Target, a Rap1a immunity protein domain-containing protein from Gammaproteobacteria: MHKILFLLTIILLSQPVAIRAQESPQVLGYGVKGCDHYNHSYNGWQEGQGDHIAEYIHYRDWLTGLVTGLSLATGTDVLKGVDVKGAMRRIQLYCDEHPTDDFFTASMDLIRLLSNLK

Starting minibinder, 93 residues: MTAEERLRRLRRVYRRIQRRLVRLLRKVKDPEDVRIVLNAVAAVDDFFEYIAAYVIANPDDDDDDIFNDLLDDMEDHFDDIFDTPEFRRLRRQ

A model of the two together, with the target as the first chain:
């Protein structure tokens, strides 16, 4: 009796803990803004339009945060030595061709392209 | 020149340089070539932001010598990049 109860207790304690499925991560902040909004800010920044300069910098800071987080998590520079300001230009050209995409998707297109480099 | 006139001239020079870089960026497909062109874009953008900040910080400056030297430095840096073997190869595509 006691040996059987002890064995049942060990079996019950050894059951795998149900790991909750992690909810899908969501993009936050400036990454959810549309390519058309990003390009409007980018073009205004190039023209020196004051309202657009601050907005462009918010996108650049958001991208910097994304790159920092991804690079720390993967142990590799996900921009492969491309400067963030250069990345902003490539994303602008992507957004010209994909006006219905968001800034996160455009950022990941560049990161995926560069993933082919060492 | 006034600060506004300096900013307008800066933007005109910057747009000329950017058009040449964008033309290459639209042609290149290899990820290494994309990286090379994008880092040239970033280098020119560093000059553009620095010179714009200088003009904004010195709105009453009547002497254009420093401003003209900064513009020349931006163009010379671009020309140096554009004449490298890497960029001569990219331009021949």
């Amino acid at each position: 009796m006691h040996k059987i109860l002890f064995l049942l207790t060990i079996i019950l304690l050894s059951q795998p803990v149900a790991i909750r499925a992690q909810e899908s991560p969501q993009v936050l902040g400036y990454g959810v803004k549309g390519c058309d909004h990003y390009n409007h800010s980018y073009n205004g920044w190039q023209e020196g339009q004051g309202d657009h300069i601050a907005e462009y910098i918010h996108y650049r800071d958001w991208l910097t945060g994304l790159v920092t987080g991804l690079s720390l998590a993967t142990g590799t520079d996900v921009l492969k030595g491309v400067d963030v300001k250069g990345a902003m230009r490539r994303i602008q050209l992507y957004c010209d061709e994909h006006p219905t995409d968001d800034f996160f998707t455009a950022s990941m297109d560049l990161i995926r392209l560069l993933s082919n480099l060492k | 020149m006034t600060a506004e006139e300096r900013l307008r001239r800066l933007r005109r020079v910057y747009r000329r340089i950017q058009r040449r870089l964008v033309r290459l960026l639209r042609k290149v497909k290899d990820p290494e070539d994309v990286r090379i062109v994008l880092n040239a874009v970033a280098a020119v953008d560093d000059f553009f932001e620095y010179i714009a900040a200088y003009v904004i910080a010195n709105p009453d400056d009547d002497d254009d010598d420093i401003f003209n030297d900064l513009l020349d430095d931006m163009e010379d840096h671009f020309d140096d990049i554009f004449d490298t073997p890497e960029f001569r190869r990219l331009r021949r595509q």

The target site is mostly helical, with a patch around Trp45, Gln46 and Glu47, a basic stretch containing Lys85, Arg89 and Arg90, and nonpolar surface from Leu93, Leu113 and Leu117. The binder meets it with helices 1 and 2. All structures and outcomes here are computational predictions, unconfirmed by experiment.

## Step 1

Q: What do Y14S, P31Q, L38F and A42Q do to the starting design?

A: The modelled interface deteriorates sharply, leaving no reliable pose. Binder Leu38 originally lies against target Val82, Gly86 and Arg90, and binder Ala42 against target Asp83 and Lys85. Larger side chains may crowd these spots, though no substitution is isolated.

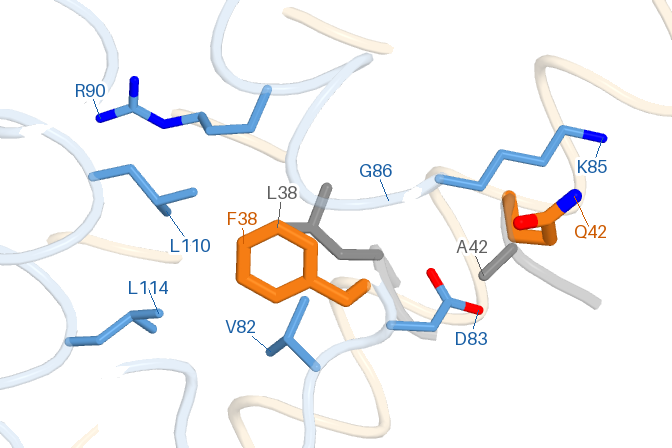
L38F and A42Q near target Val82, Asp83 and Lys85, with old side chains gray, new ones orange and target residues blue. The close-ups each come from a single predicted structure, whose polar contacts are dashed; the discussion ignores those that don't recur across predictions.

## Step 2

Q: How do P31Q and V41Y, both on helix 2, fare?

A: They badly underperform the start in silico and cannot be placed with confidence. Binder Pro31 normally touches target Leu113 and Leu117, which may suit polar glutamine poorly. Tyrosine may also overfill binder Val41's place against target Arg89.

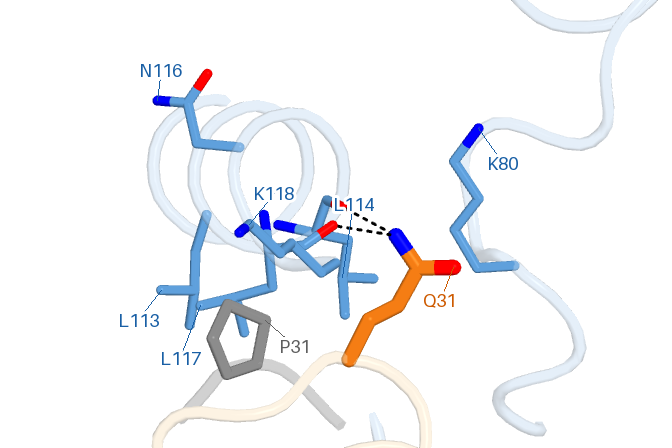
P31Q beside target Leu113 and Leu117.

## Step 3

Q: What follows from V22M, V41N, D45A and L70M?

A: The modelled interface deteriorates greatly. In the start, binder Val22 and Val41 meet target Arg89, binder Asp45 meets target Trp45 and Lys85, and binder Leu70 has no lasting contact. The variant's pose is too uncertain to reveal a cause.

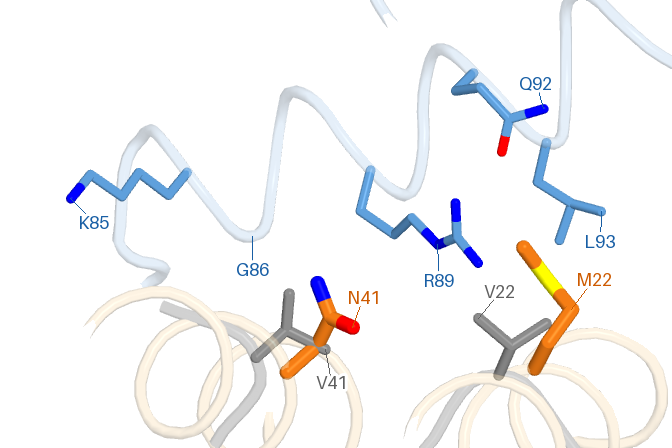
V22M and V41N near target Arg89 and Leu93.

## Step 4

Q: What if helix 1 takes R11D, R15T, Q18L and L25Y?

A: This variant severely underperforms in silico, with no dependable pose. Both replaced binder arginines contact target Glu47, Arg15 through a salt bridge. Removing them and putting an acid nearby plausibly turns attraction into repulsion.

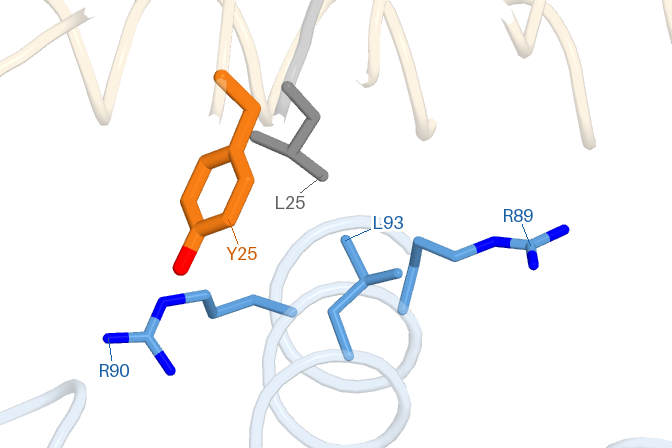
L25Y near target Arg90 and Leu93.

## Step 5

Q: How do R11K and L38Y compare with the start?

A: The modelled interface deteriorates steeply, and placement is uncertain. Lysine preserves the positive charge facing target Glu47, so suspicion falls on binder position 38, where a ring may fit poorly, as in step 1.

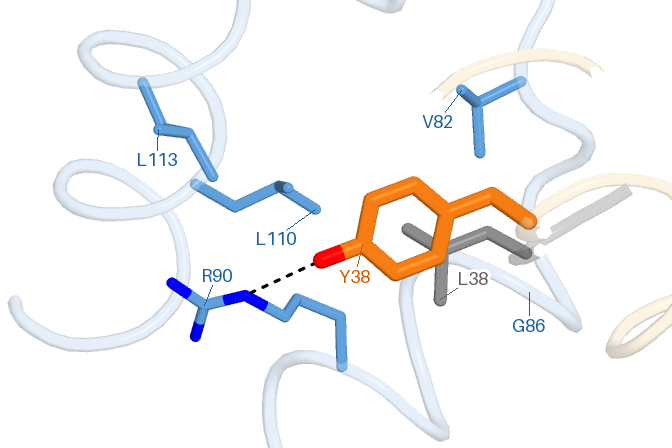
L38Y among target Val82, Gly86 and Arg90.

## Step 6

Q: What happens with Q18A and V41Y?

A: The pair underperforms in silico by a wide margin, so the start remains the current lead. Binder Gln18 only grazes target Gln46 and Arg89, making the recurring tyrosine a likelier cause, but there is no trustworthy pose to check.

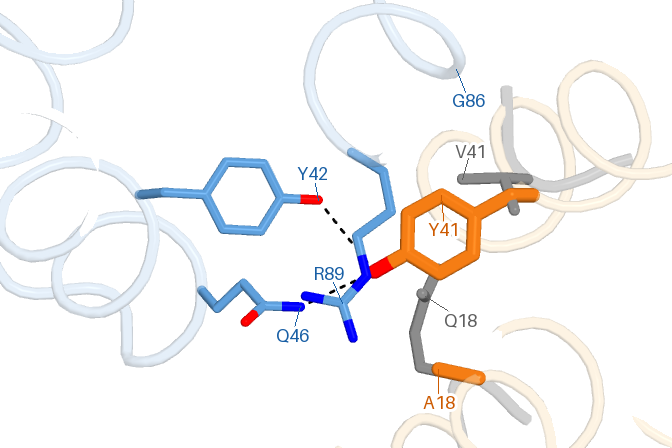
V41Y and Q18A near target Gln46 and Arg89.

## Step 7

Q: What is the effect of Q18D, L25E, E32R and L90I?

A: The modelled interface improves, and all four enter the current lead. Binder Asp18 forms a salt bridge with target Arg89 and a hydrogen bond with target Gln46. Binder Glu25 keeps leucine's contact with target Leu93 while pairing with target Arg90. Binder Arg32 rests on target Leu117, which glutamate only brushed, and binder Ile90 makes no steady contact. Matching acids to the target's arginines probably helps, although the credit cannot be divided.

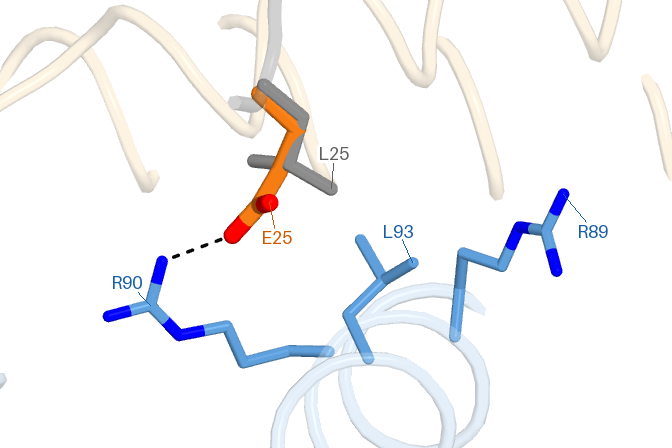
L25E beside target Arg89, Arg90 and Leu93.

## Step 8

Q: How do V22M and A42G fare alongside the reversions E25L and R32E?

A: They underperform the current lead in silico. The reversions remove the salt bridge to target Arg90 and loosen contact with target Leu117. Lacking alanine's methyl, binder Gly42 scarcely reaches target Asp83 and Lys85, whereas binder Met22 keeps valine's partners. Any of these losses could contribute.

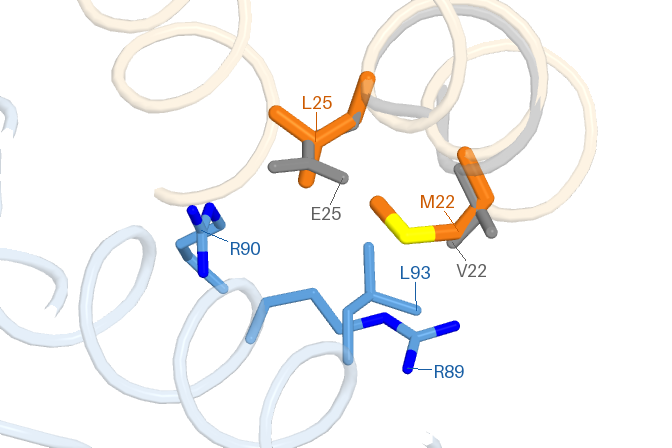
E25L and V22M near target Arg89, Arg90 and Leu93.

## Step 9

Q: What do N39V and D45F do on helix 2?

A: The modelled interface deteriorates markedly. Binder Asn39 hydrogen-bonds to the backbone of target Gly81 and Asp83, which valine's side chain cannot do. Binder Phe45 still meets target Trp45 and Lys85, but contacts with target Gln46 are lost, perhaps because the ring shifts the fit.

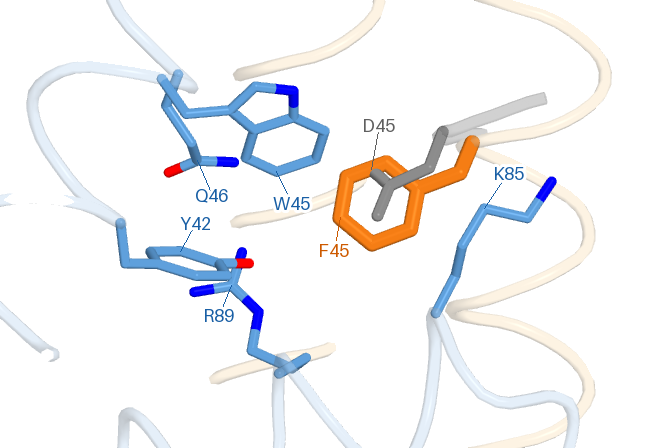
D45F beside target Trp45 and Lys85.

## Step 10

Q: Where do Y14R, R26E, D45Y and E49R leave the design?

A: It underperforms heavily in silico. Binder Arg14 gains a salt bridge to target Glu47, and binder Tyr45 hydrogen-bonds to target Tyr42 and Gln46. However, the charge reversals break bridges from binder Arg26 to target Asp96 and from binder Glu49 to target Arg60 and Lys85, possibly outweighing the gains.

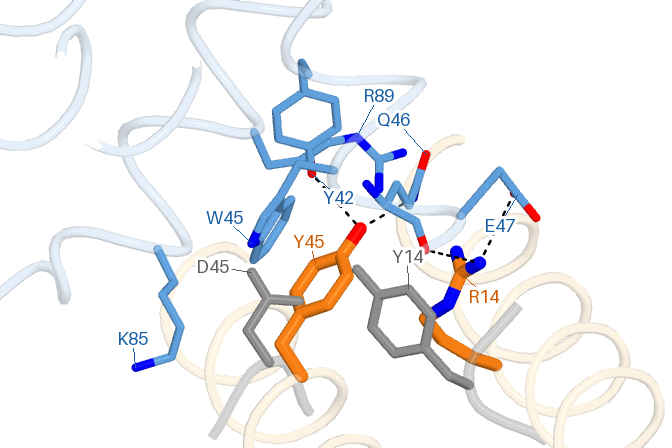
D45Y and Y14R near target Tyr42, Gln46 and Glu47.

## Step 11

Q: What results from V22Y with R35D?

A: The modelled interface deteriorates drastically, and no clear pose emerges. Binder Arg35 lies along target Val82 and Leu117 and hydrogen-bonds to the backbone of target Lys80. Short, acidic aspartate probably cannot replace it, and tyrosine may crowd target Arg89 and Leu93.

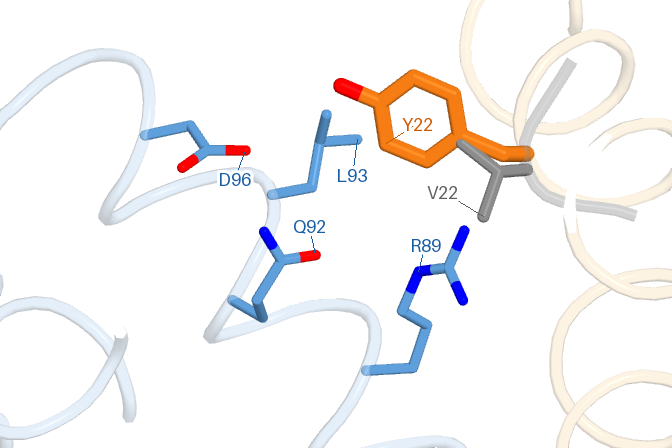
V22Y near target Arg89 and Leu93.

## Step 12

Q: How does the current lead respond to D45A and I56E?

A: The variant outperforms it in silico, and both substitutions are kept. Binder Ala45 retains contact with target Trp45 and Lys85, while binder Tyr14 and Phe48 now reach that tryptophan. Binder Glu56 has no stable target partner, so the likelier explanation is that small, nonpolar alanine lets the rings gather. D45A also appears in step 3, where its companions may mask any benefit.

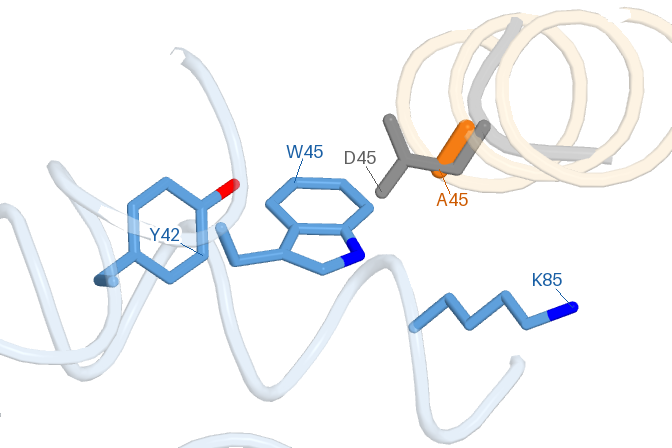
D45A beside target Tyr42, Trp45 and Lys85.

## Step 13

Q: What comes of D18M, A42S, A43K and A45E?

A: In silico, the combination greatly underperforms. Binder Met18 gives up aspartate's bonds to target Gln46 and Arg89, and binder Tyr14 and Phe48 leave target Trp45. New hydrogen bonds from binder Ser42 and Glu45, to target Asp83 and Tyr42 respectively, apparently do not compensate. Binder Lys43 finds no steady partner.

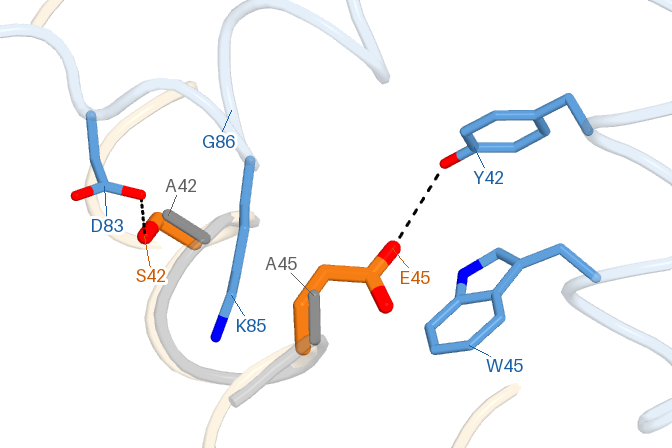
A42S and A45E near target Tyr42, Trp45 and Asp83.

## Step 14

Q: What if helix 2 takes V41Q and F48Y?

A: The modelled interface improves, making this the current lead. Binder Tyr48 keeps phenylalanine's packing against target Trp45 and Gln46 and adds hydrogen bonds to their backbone. Binder Gln41 meets target Arg89 as valine did, and binder Leu38 gains target Leu110. The added hydroxyl is a plausible cause, though untested alone.

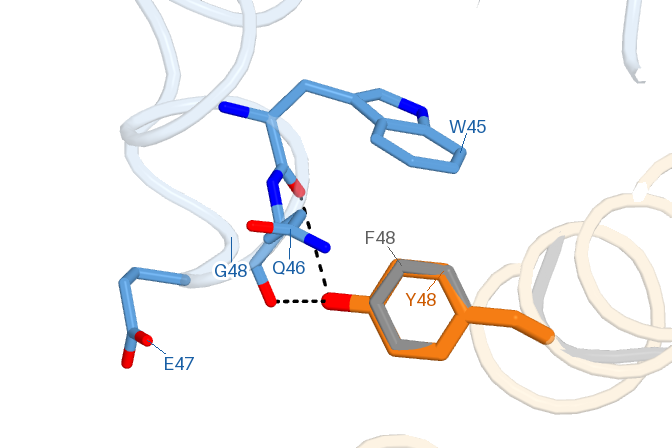
F48Y beside target Trp45 and Gln46.

## Step 15

Q: How do P31M and A45E fare?

A: They underperform sharply in silico, without a credible pose. Methionine alters the binder's contact with target Leu117, and glutamate may disturb packing around target Trp45, as step 13 suggests.

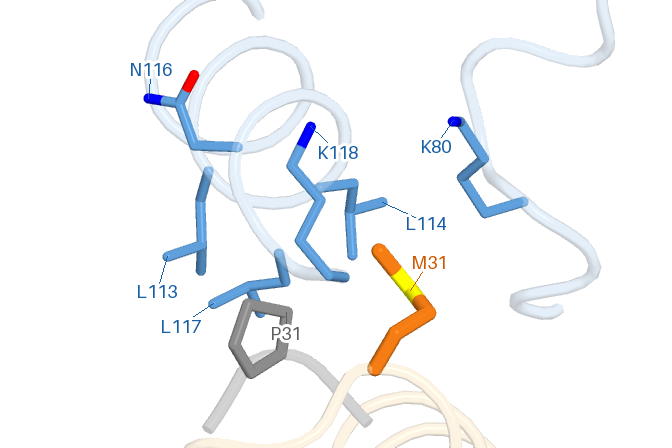
P31M near target Leu113 and Leu117.

## Step 16

Q: What do D18E and A45R produce?

A: The modelled interface deteriorates severely, and the pose is unresolved. Glutamate keeps the charge but may be too long to engage target Gln46 and Arg89 together. Arginine would bring bulk and like charge beside target Lys85.

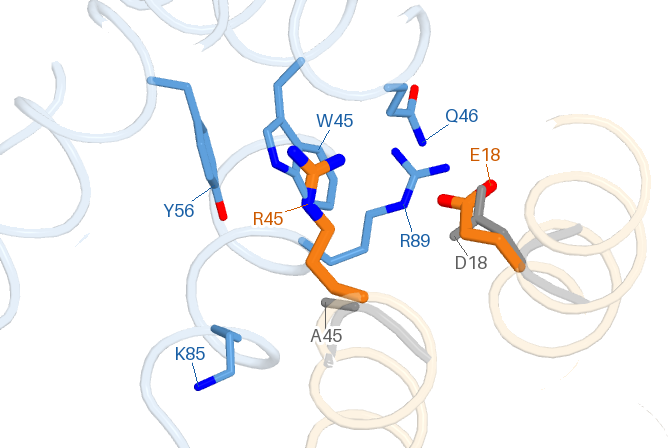
A45R and D18E laid onto the earlier design's pose, near target Trp45, Lys85 and Arg89.

## The resulting design

The best design comes from step 14 and far outperforms the start in silico. It carries Q18D, L25E, E32R, V41Q, D45A, F48Y, I56E and L90I.

Final sequence: MTAEERLRRLRRVYRRIDRRLVRLERKVKDPRDVRIVLNAQAAVADFYEYIAAYVEANPDDDDDDIFNDLLDDMEDHFDDIFDTPEFRRIRRQ

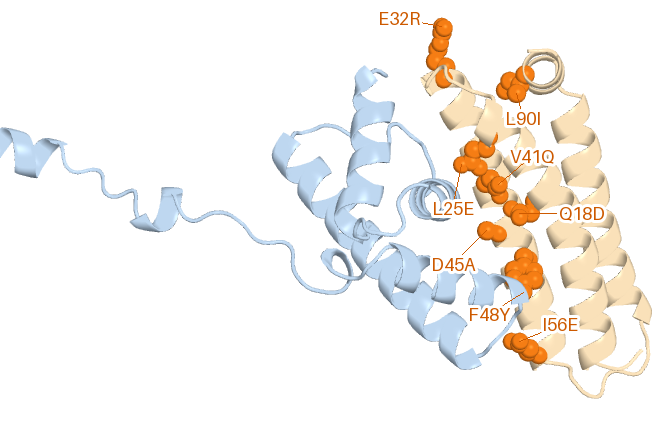
The final complex, with the target pale blue, the binder pale orange and side chains that differ from the start as orange spheres.

The predictions favor binder acids facing the target's basic residues: Asp18 at target Arg89, Asp46 at target Lys85 and Glu49 at target Arg60. Binder Glu25 lies against target Arg90, although its salt bridge is absent from the final model. Binder Arg11 and Arg15 complement target Glu47.

Around target Trp45 and Gln46, they favor a small binder Ala45 flanked by Tyr14 and Tyr48, which both pack and hydrogen-bond. Binder Arg35 and Asn39 hold the target's loop backbone, Gln41 leans on target Arg89, and the binder's Val22, Pro31, Val34, Leu38 and Ala42 supply nonpolar packing.

Since every step combines substitutions, the warnings are inferences: on the binder, avoid aromatic rings at 22, 38 and 41, large side chains at 45, charge reversal at 11, 35 or 49, and losing the hydrogen bonds at 18 and 39.